# Nanobody variants against acyl carrier protein

A phenylalanine on a short strand of acyl carrier protein, flanked by two acidic residues, lies at the centre of the site this nanobody is modelled to cover. All structures and outcomes here are computed predictions, and none has been checked by experiment.

Target sequence: METAPTSPEAFPQVPDREDLKQRLAARLRIDAAALSEKATLDQLGLDSLLLAETVADVETRYHVEFDMAVFAESLVPTLPLGAFLDLLGEGTSRGSSHARA

Starting nanobody: EVQLVESGGGLVQPGGSLTLSCAASGFTVSGKRMAWYRQAPGKKRELVAYITGSDFTRYMDSVKGRFTISRDNAKNSVYLQMNSLRAEDTAVYYCAKLNFFRYRGSRDPYVYWGQGTLVTVSS

Predicted structure:
Amino acid sequence: METAPTSPEAFPQVPDREDLKQRLAARLRIDAAALSEKATLDQLGLDSLLLAETVADVETRYHVEFDMAVFAESLVPTLPLGAFLDLLGEGTSRGSSHARA
Amino acid sequence: EVQLVESGGGLVQPGGSLTLSCAASGFTVSGKRMAWYRQAPGKKRELVAYITGSDFTRYMDSVKGRFTISRDNAKNSVYLQMNSLRAEDTAVYYCAKLNFFRYRGSRDPYVYWGQGTLVTVSS
Repeated sequence: METAPTSPEAFPQVPDREDLKQRLAARLRIDAAALSEKATLDQLGLDSLLLAETVADVETRYHVEFDMAVFAESLVPTLPLGAFLDLLGEGTSRGSSHARA
Repeated sequence: EVQLVESGGGLVQPGGSLTLSCAASGFTVSGKRMAWYRQAPGKKRELVAYITGSDFTRYMDSVKGRFTISRDNAKNSVYLQMNSLRAEDTAVYYCAKLNFFRYRGSRDPYVYWGQGTLVTVSS
């Protein structure tokens, strides 16, 4: 039996914005190239079920755990998609990578 | 070690203004999700405003138009400018670093909290 993969060489360790957009576009049944970061969650039809499914996908894909109480507190229907993507992941200026097993 | 130190609280009359400061150490505020929360006596702590890594800002409805969250990367600090203060704004104000997620197996907290600064709005 192989042990868990070594974290330092495993990627991505941070949720990737383009990967998130591609996955979200697929769930919304739209072309990712047409997905505007200025569109709001309600304009995109992102209801609570789709949002929960998106979070679960990120948790599984990136091996992370979300605090759903704090995360949900930050959401409003008028939130732009770009801000939502920020909430799902760190920006590009993450200070250090901690890929520890 | 992540630390957040709030300052600038005090006693102010209704209609007055106050600037809260949050000095961060142990990380850079640039590109980070930062927030201000407040807690009045006997009430739950509530989100006042946040700023995302791409500088999107959001405010609770009761403070929209009166409060402004901002960051100063050179001073590694976050601010809350509070104008047109009202009695209902009386609370302890907390700076927070919001890490909505953590890597599986990590012991890092989801949110790092400051110790708070008291704002009292009274005639």

Numbering is sequential along each chain and follows no antibody scheme. The binder's CDR3 runs alongside that phenylalanine, target Phe66, while CDR2 meets the target from Ser74 to Asp86. The starting design is the first running best.

## 1. Thr52→Gly + Ser54→Asp

Both binder residues hydrogen bond to target Asp86 from CDR2. Replacing them weakens the modelled interaction, and no reliable pose emerges. Glycine removes a hydroxyl, and aspartate probably puts a negative charge beside the target's own.

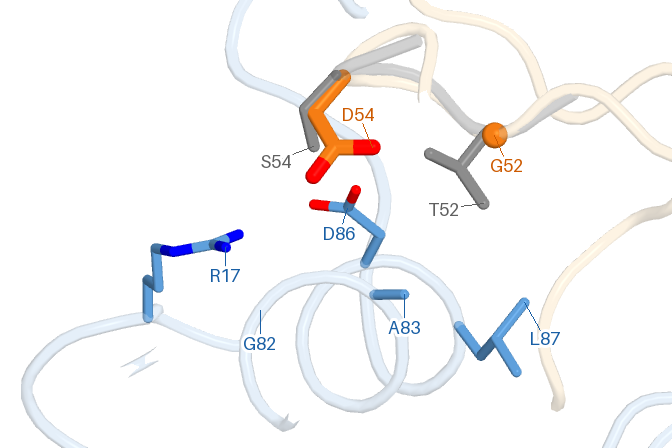
Thr52→Gly + Ser54→Asp overlaid on the earlier pose near target Asp86 and Leu87, with old side chains gray, new ones orange and target residues blue. Throughout, dashed lines are the polar contacts of just the one model drawn; only those that persist from model to model count as bonds in the text.

## 2. Arg33→Glu + Tyr103→Arg

Binder Arg33, in CDR1, rests on target Leu87; Tyr103, in CDR3, touches target Val64 and hydrogen bonds to the Gln13 backbone. The variant scores below the running best and cannot be placed with confidence. Charge reversal near an acidic surface, loss of the ring, or both could be responsible.

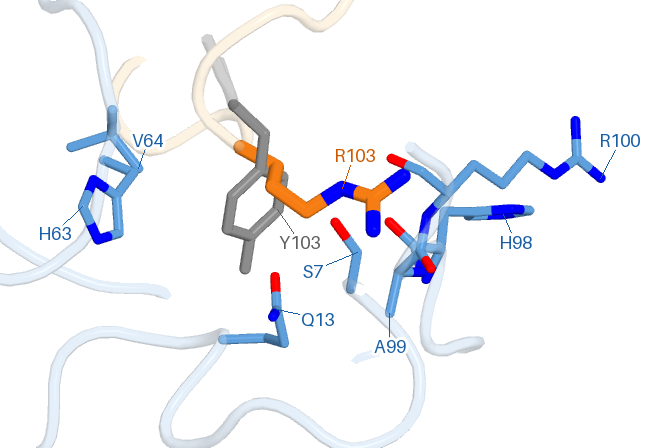
Tyr103→Arg overlaid on the earlier pose near target Gln13 and Val64.

## 3. Arg104→Asn + Tyr110→Asn

In CDR3, Arg104 hydrogen bonds to the target backbone at Glu59, His63 and Val64, while Tyr110 covers target Glu65 through Asp67. The mutations are predicted to destabilize the complex. The new contacts are uncertain, but asparagine may be too short to replace either residue.

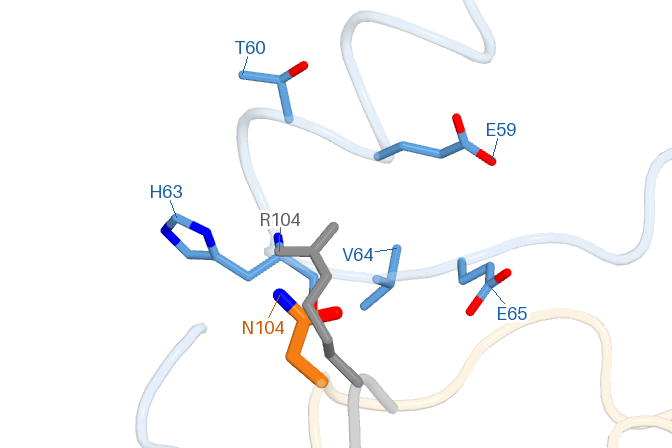
Arg104→Asn beside target Glu59, His63 and Val64.

## 4. Ser54→Tyr + Phe101→Tyr + Arg102→Ile

Binder Ser54 bonds to target Asp86, Phe101 nestles against target Pro15, Val64 and Phe66, and Arg102 forms a salt bridge with target Glu65. The result is a poorer predicted binder with no settled pose. Isoleucine cannot keep the salt bridge, and either tyrosine might crowd its surroundings.

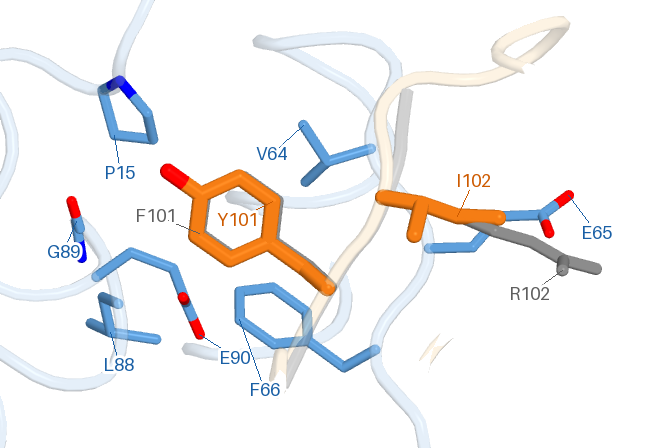
Phe101→Tyr + Arg102→Ile near target Pro15, Glu65 and Phe66.

## 5. Thr52→Asn + Phe100→Met + Tyr110→Asn

Binder Phe100 sits among target Phe66, Val70, Phe71 and Leu87; Thr52 and Tyr110 hydrogen bond to target Asp86 and Glu65, respectively. The modelled interaction gets weaker, and its geometry is unclear. Removing two rings plausibly leaves the surface around target Phe66 poorly covered.

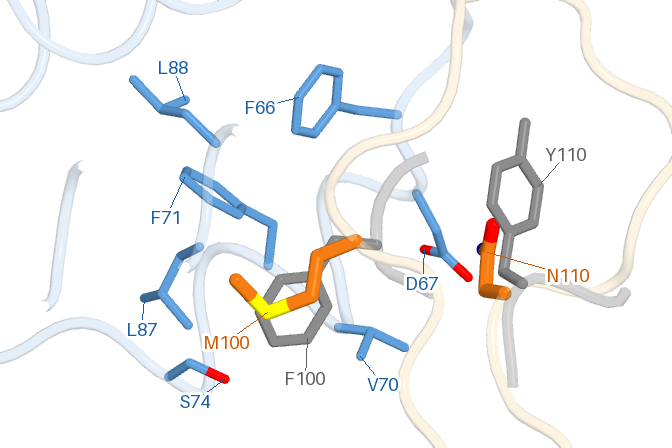
Phe100→Met + Tyr110→Asn overlaid on the earlier pose near target Phe66, Asp67 and Phe71.

## 6. Tyr50→Phe + Ser54→Asn

In CDR2, Tyr50 hydrogen bonds to the backbone of target Ser74, and Ser54 to target Asp86. This pair scores below the running best, without a dependable pose. Both mutations remove a hydroxyl, so lost hydrogen bonds are a reasonable guess.

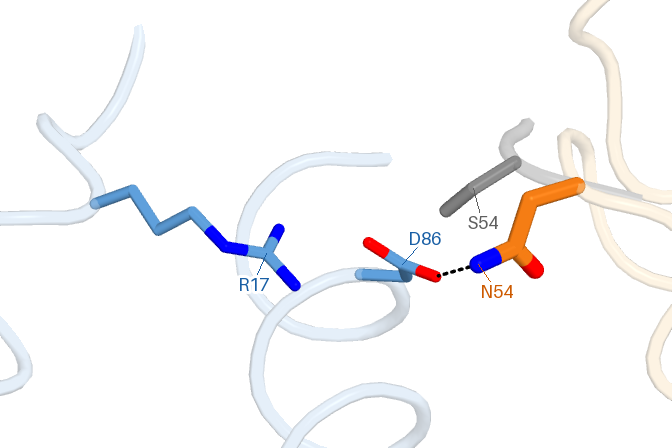
Ser54→Asn beside target Arg17 and Asp86.

## 7. Tyr50→Ile + Phe56→Val + Tyr103→Trp

Binder Tyr50 meets target Ser74, Phe56 lies over target Leu79, Pro80 and Ala83, and Tyr103 touches target Gln13 and Val64. Predicted binding weakens, and the placement is doubtful. The smaller CDR2 side chains may leave gaps, while tryptophan may fit awkwardly.

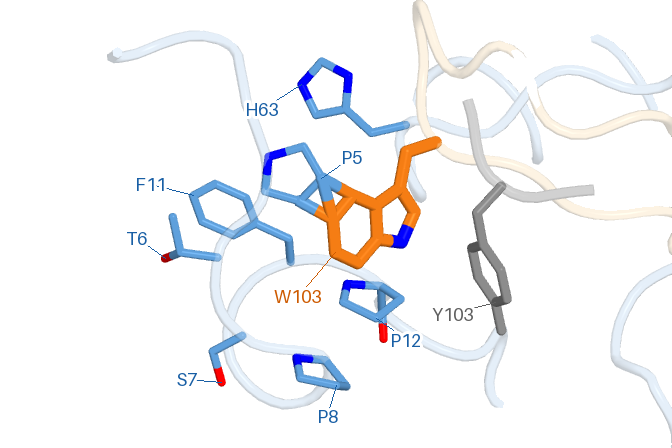
Tyr103→Trp near target Phe11, Pro12 and His63.

## 8. Phe100→Lys + Tyr110→Lys

Both CDR3 rings contact target Phe66 and Asp67. The lysines are predicted to destabilize the complex, and no clear arrangement is found. Although acidic residues lie nearby, burying a charge in the nonpolar seat of Phe100 is probably costly.

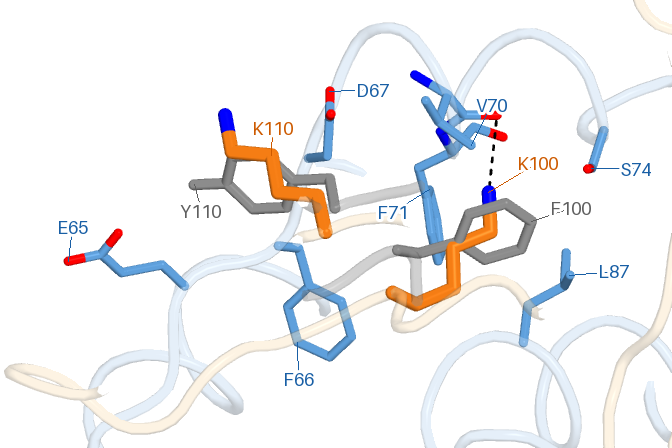
Phe100→Lys + Tyr110→Lys around target Glu65, Phe66 and Asp67.

## 9. Arg58→Lys + Arg104→Met

Binder Arg58, in CDR2, leans on target Val76, and Arg104 bonds to the target backbone around Val64. The variant is a poorer predicted binder. Methionine cannot reproduce arginine's side-chain hydrogen bonds, but without a trustworthy pose the cause stays open.

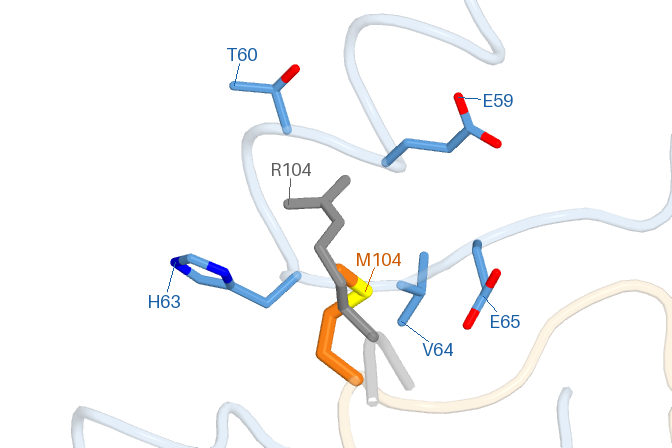
Arg104→Met beside target Glu59, His63 and Val64.

## 10. Gly31→Ser + Asn99→Tyr + Tyr110→Val

Binder Gly31 and Asn99 only graze target Glu90, whereas Tyr110 lies along target Glu65 through Asp67. The modelled interaction weakens and the pose is unresolved, so the starting design remains the running best. Losing Tyr110 may contribute, although other mutations accompany each of its replacements.

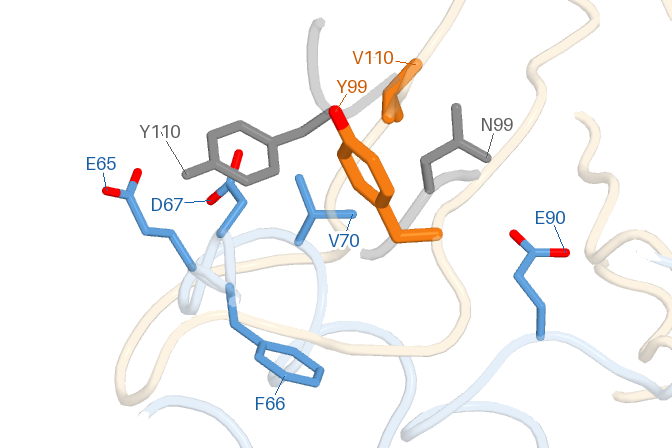
Asn99→Tyr + Tyr110→Val overlaid on the earlier pose near target Glu65, Phe66 and Glu90.

## 11. Arg33→Ser + Phe101→Leu

Binder Arg33 touches target Leu87, and Phe101 contacts target Pro15, Val64, Phe66 and Gly89. The variant scores above the running best, and both mutations carry forward.

Ser33 hydrogen bonds to target Glu90 through both backbone and side chain. Leu101 keeps target Val64 and Phe66, trading Pro15 and Gly89 for Glu90 and Gly91. Elsewhere, binder Asp108 gains a salt bridge to target Arg94, while Tyr37 loses its bond to target Glu73. The small serine may let Glu90 approach, though neither mutation is tested alone.

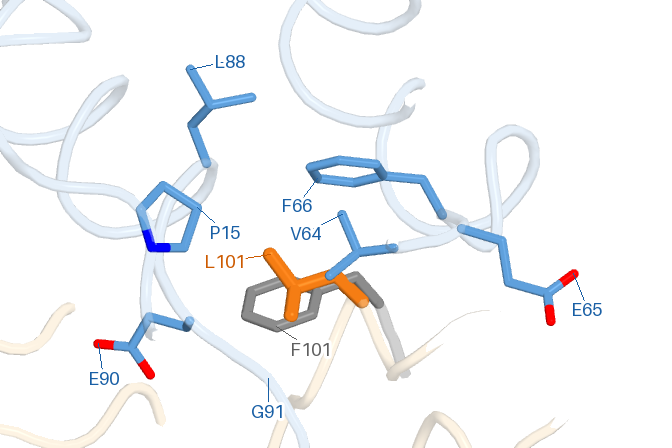
Phe101→Leu among target Val64, Phe66, Glu90 and Gly91.

## 12. Tyr103→Ala + Pro109→Leu

Binder Tyr103 now rests on target Pro12 and Val64 and bonds to the Gln13 backbone; Pro109 has no lasting target contact. The changes are predicted to destabilize the complex. Neither new residue holds on to the target, and the salt bridge to target Arg94 disappears, although binder Lys97 gains one with target Glu90. The missing ring is a likely cause, but replacing proline could also loosen CDR3.

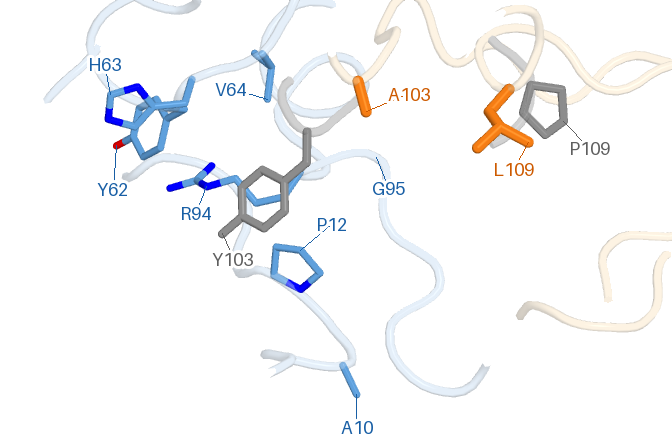
Tyr103→Ala + Pro109→Leu near target Pro12, Val64 and Arg94.

## 13. Leu101→Phe + Arg104→Leu

Binder Leu101 touches target Val64, Phe66, Glu90 and Gly91, while Arg104 bonds to the target backbone at Glu59, His63 and Val64. The modelled interaction gets much stronger, making this the running best.

Phe101 adds target Pro15, Leu88 and Gly89, plus a backbone bond to Thr92. Leu104 keeps the backbone bond to target His63 and lies against His63 through Glu65. Binder Phe100 also gains a backbone bond to target Glu90. The ring probably fills its hollow better, and arginine's side-chain bonds appear dispensable here, but the two effects cannot be separated.

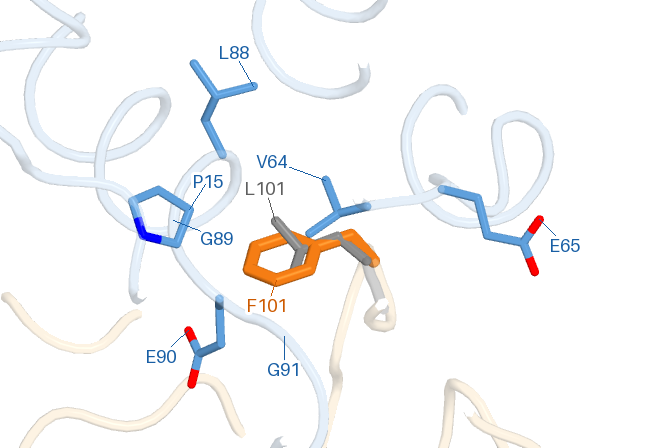
Leu101→Phe among target Pro15, Val64, Leu88 and Gly89.

## 14. Ser33→Asn + Arg58→His

Binder Ser33 bonds to target Glu90; Arg58 touches target Val76 and bonds to the Glu73 backbone. This variant scores below the running best. The pose shifts: Asn33 turns to target Asp86 and Leu87, His58 keeps only Val76, and binder Phe100 loses its backbone bond to Glu90. A looser hold on that target loop may explain the decline.

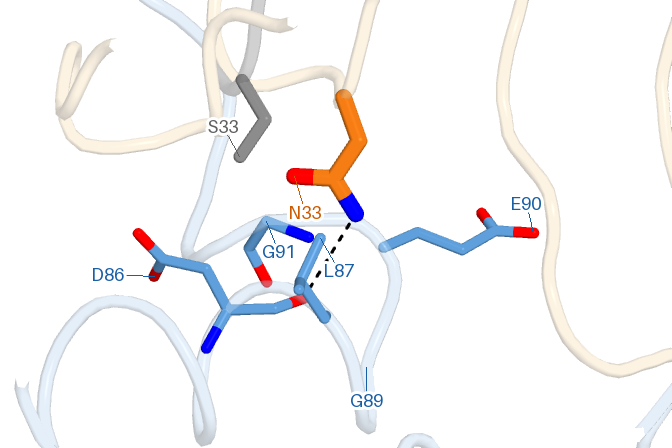
Ser33→Asn near target Asp86, Leu87 and Glu90.

## 15. Gly31→Lys + Arg58→His + Leu98→Asn

Binder Gly31 and Leu98 scarcely reach target Glu90, and Arg58 contacts target Glu73 and Val76. Together the mutations give a better predicted binder, and all three carry forward.

Asn98 now touches target Val70, His58 stays on Val76, and Lys31 has no persistent partner. Binder Thr52 regains target Leu87, while Phe100 leaves target Ser74. These small changes do not clearly explain the gain. His58 also appears in variant 14, so its own effect is unknown.

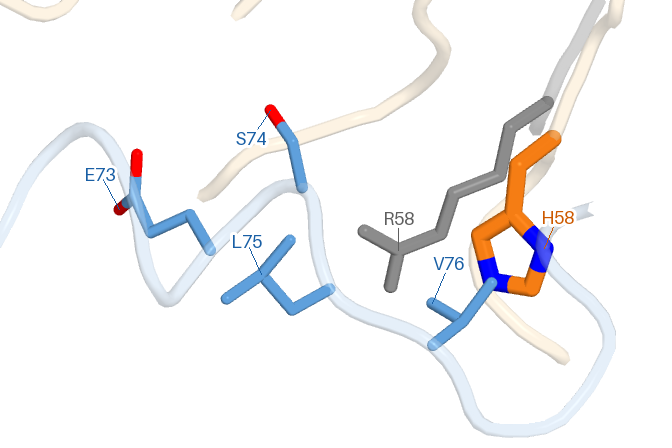
Arg58→His beside target Glu73 and Val76.

## 16. Phe101→Leu + Leu104→Phe

Binder Phe101 reaches from target Pro15, Val64 and Phe66 to Gly89 through Thr92, and Leu104 rests on target His63 and Val64. The pair is predicted to destabilize the complex severely. Leu101 loses Pro15, Gly89, Glu90 and the backbone bond to Thr92, while Phe104 contacts only His63. Read with variant 13, this suggests that position 101 prefers phenylalanine and that variant 11 may improve despite its leucine.

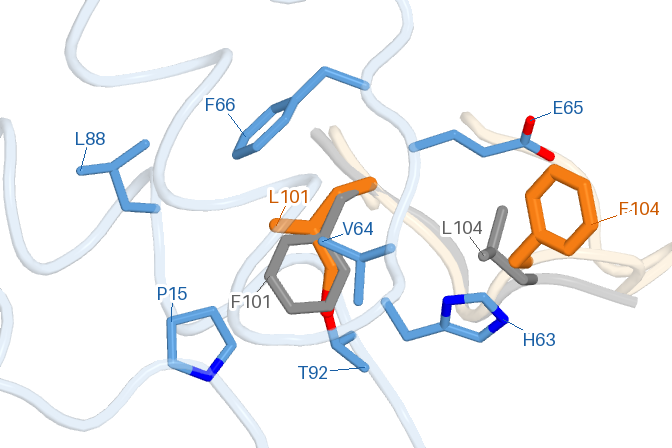
Phe101→Leu + Leu104→Phe near target Pro15, His63, Val64 and Phe66.

## 17. Phe100→Leu + Asp108→Gln

Binder Phe100 lies against target Phe66, Val70, Phe71, Leu87 and Glu90, while Asp108 touches target Thr92. The variant scores far below the running best. Leu100 keeps its backbone bonds and all that packing except Glu90, and Gln108 adds a hydrogen bond to target Ser93, so the contacts hardly explain so large a drop. Leucine may fill the pocket less fully, or the lost charge may matter.

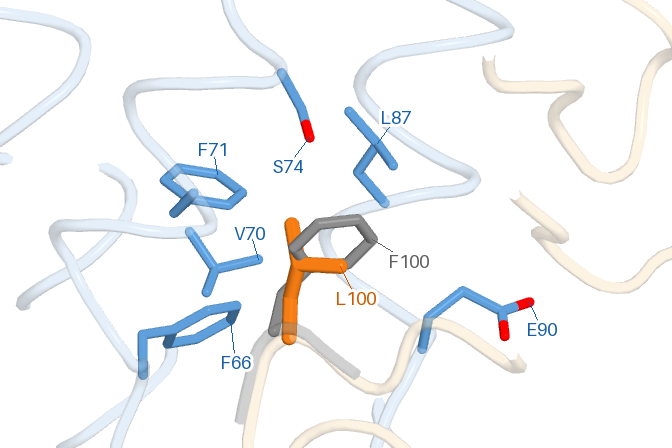
Phe100→Leu among target Phe66, Val70, Phe71 and Leu87.

## What the target wants

The best design overall is variant 15, a far better predicted binder than the start. It carries Gly31→Lys + Arg33→Ser + Arg58→His + Leu98→Asn + Arg104→Leu.

Final nanobody: EVQLVESGGGLVQPGGSLTLSCAASGFTVSKKSMAWYRQAPGKKRELVAYITGSDFTHYMDSVKGRFTISRDNAKNSVYLQMNSLRAEDTAVYYCAKNNFFRYLGSRDPYVYWGQGTLVTVSS

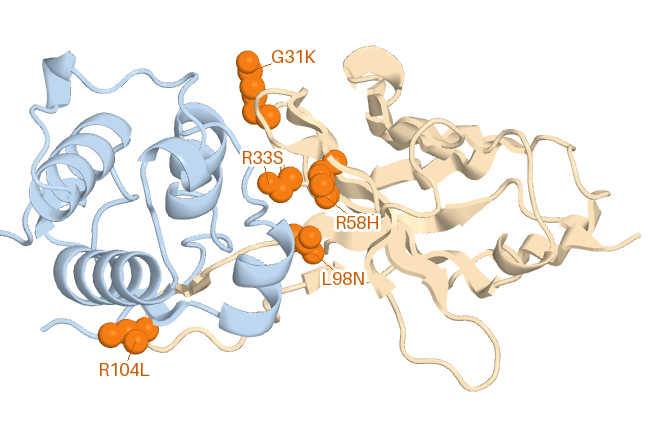
The final complex, with the target pale blue, the binder pale orange and side chains that differ from the start as orange spheres.

Every variant combines mutations, so preferences at single positions are inferences. The predictions favor a CDR3 that pairs its backbone with the target's and sets phenylalanines at 100 and 101 against target Phe66. Around them, they favor tyrosines at binder positions 103 and 110, leucine at 104, and Arg102 opposite target Glu65.

Outside CDR3, they favor binder serines at 33 and 54 for hydrogen bonds to target Glu90 and Asp86, Tyr50 against target Ser74, and Phe56 over the nonpolar patch around target Leu79. The changes to avoid, on these predictions, are shrinking the contacting aromatic residues, replacing them with charged ones, and enlarging either serine.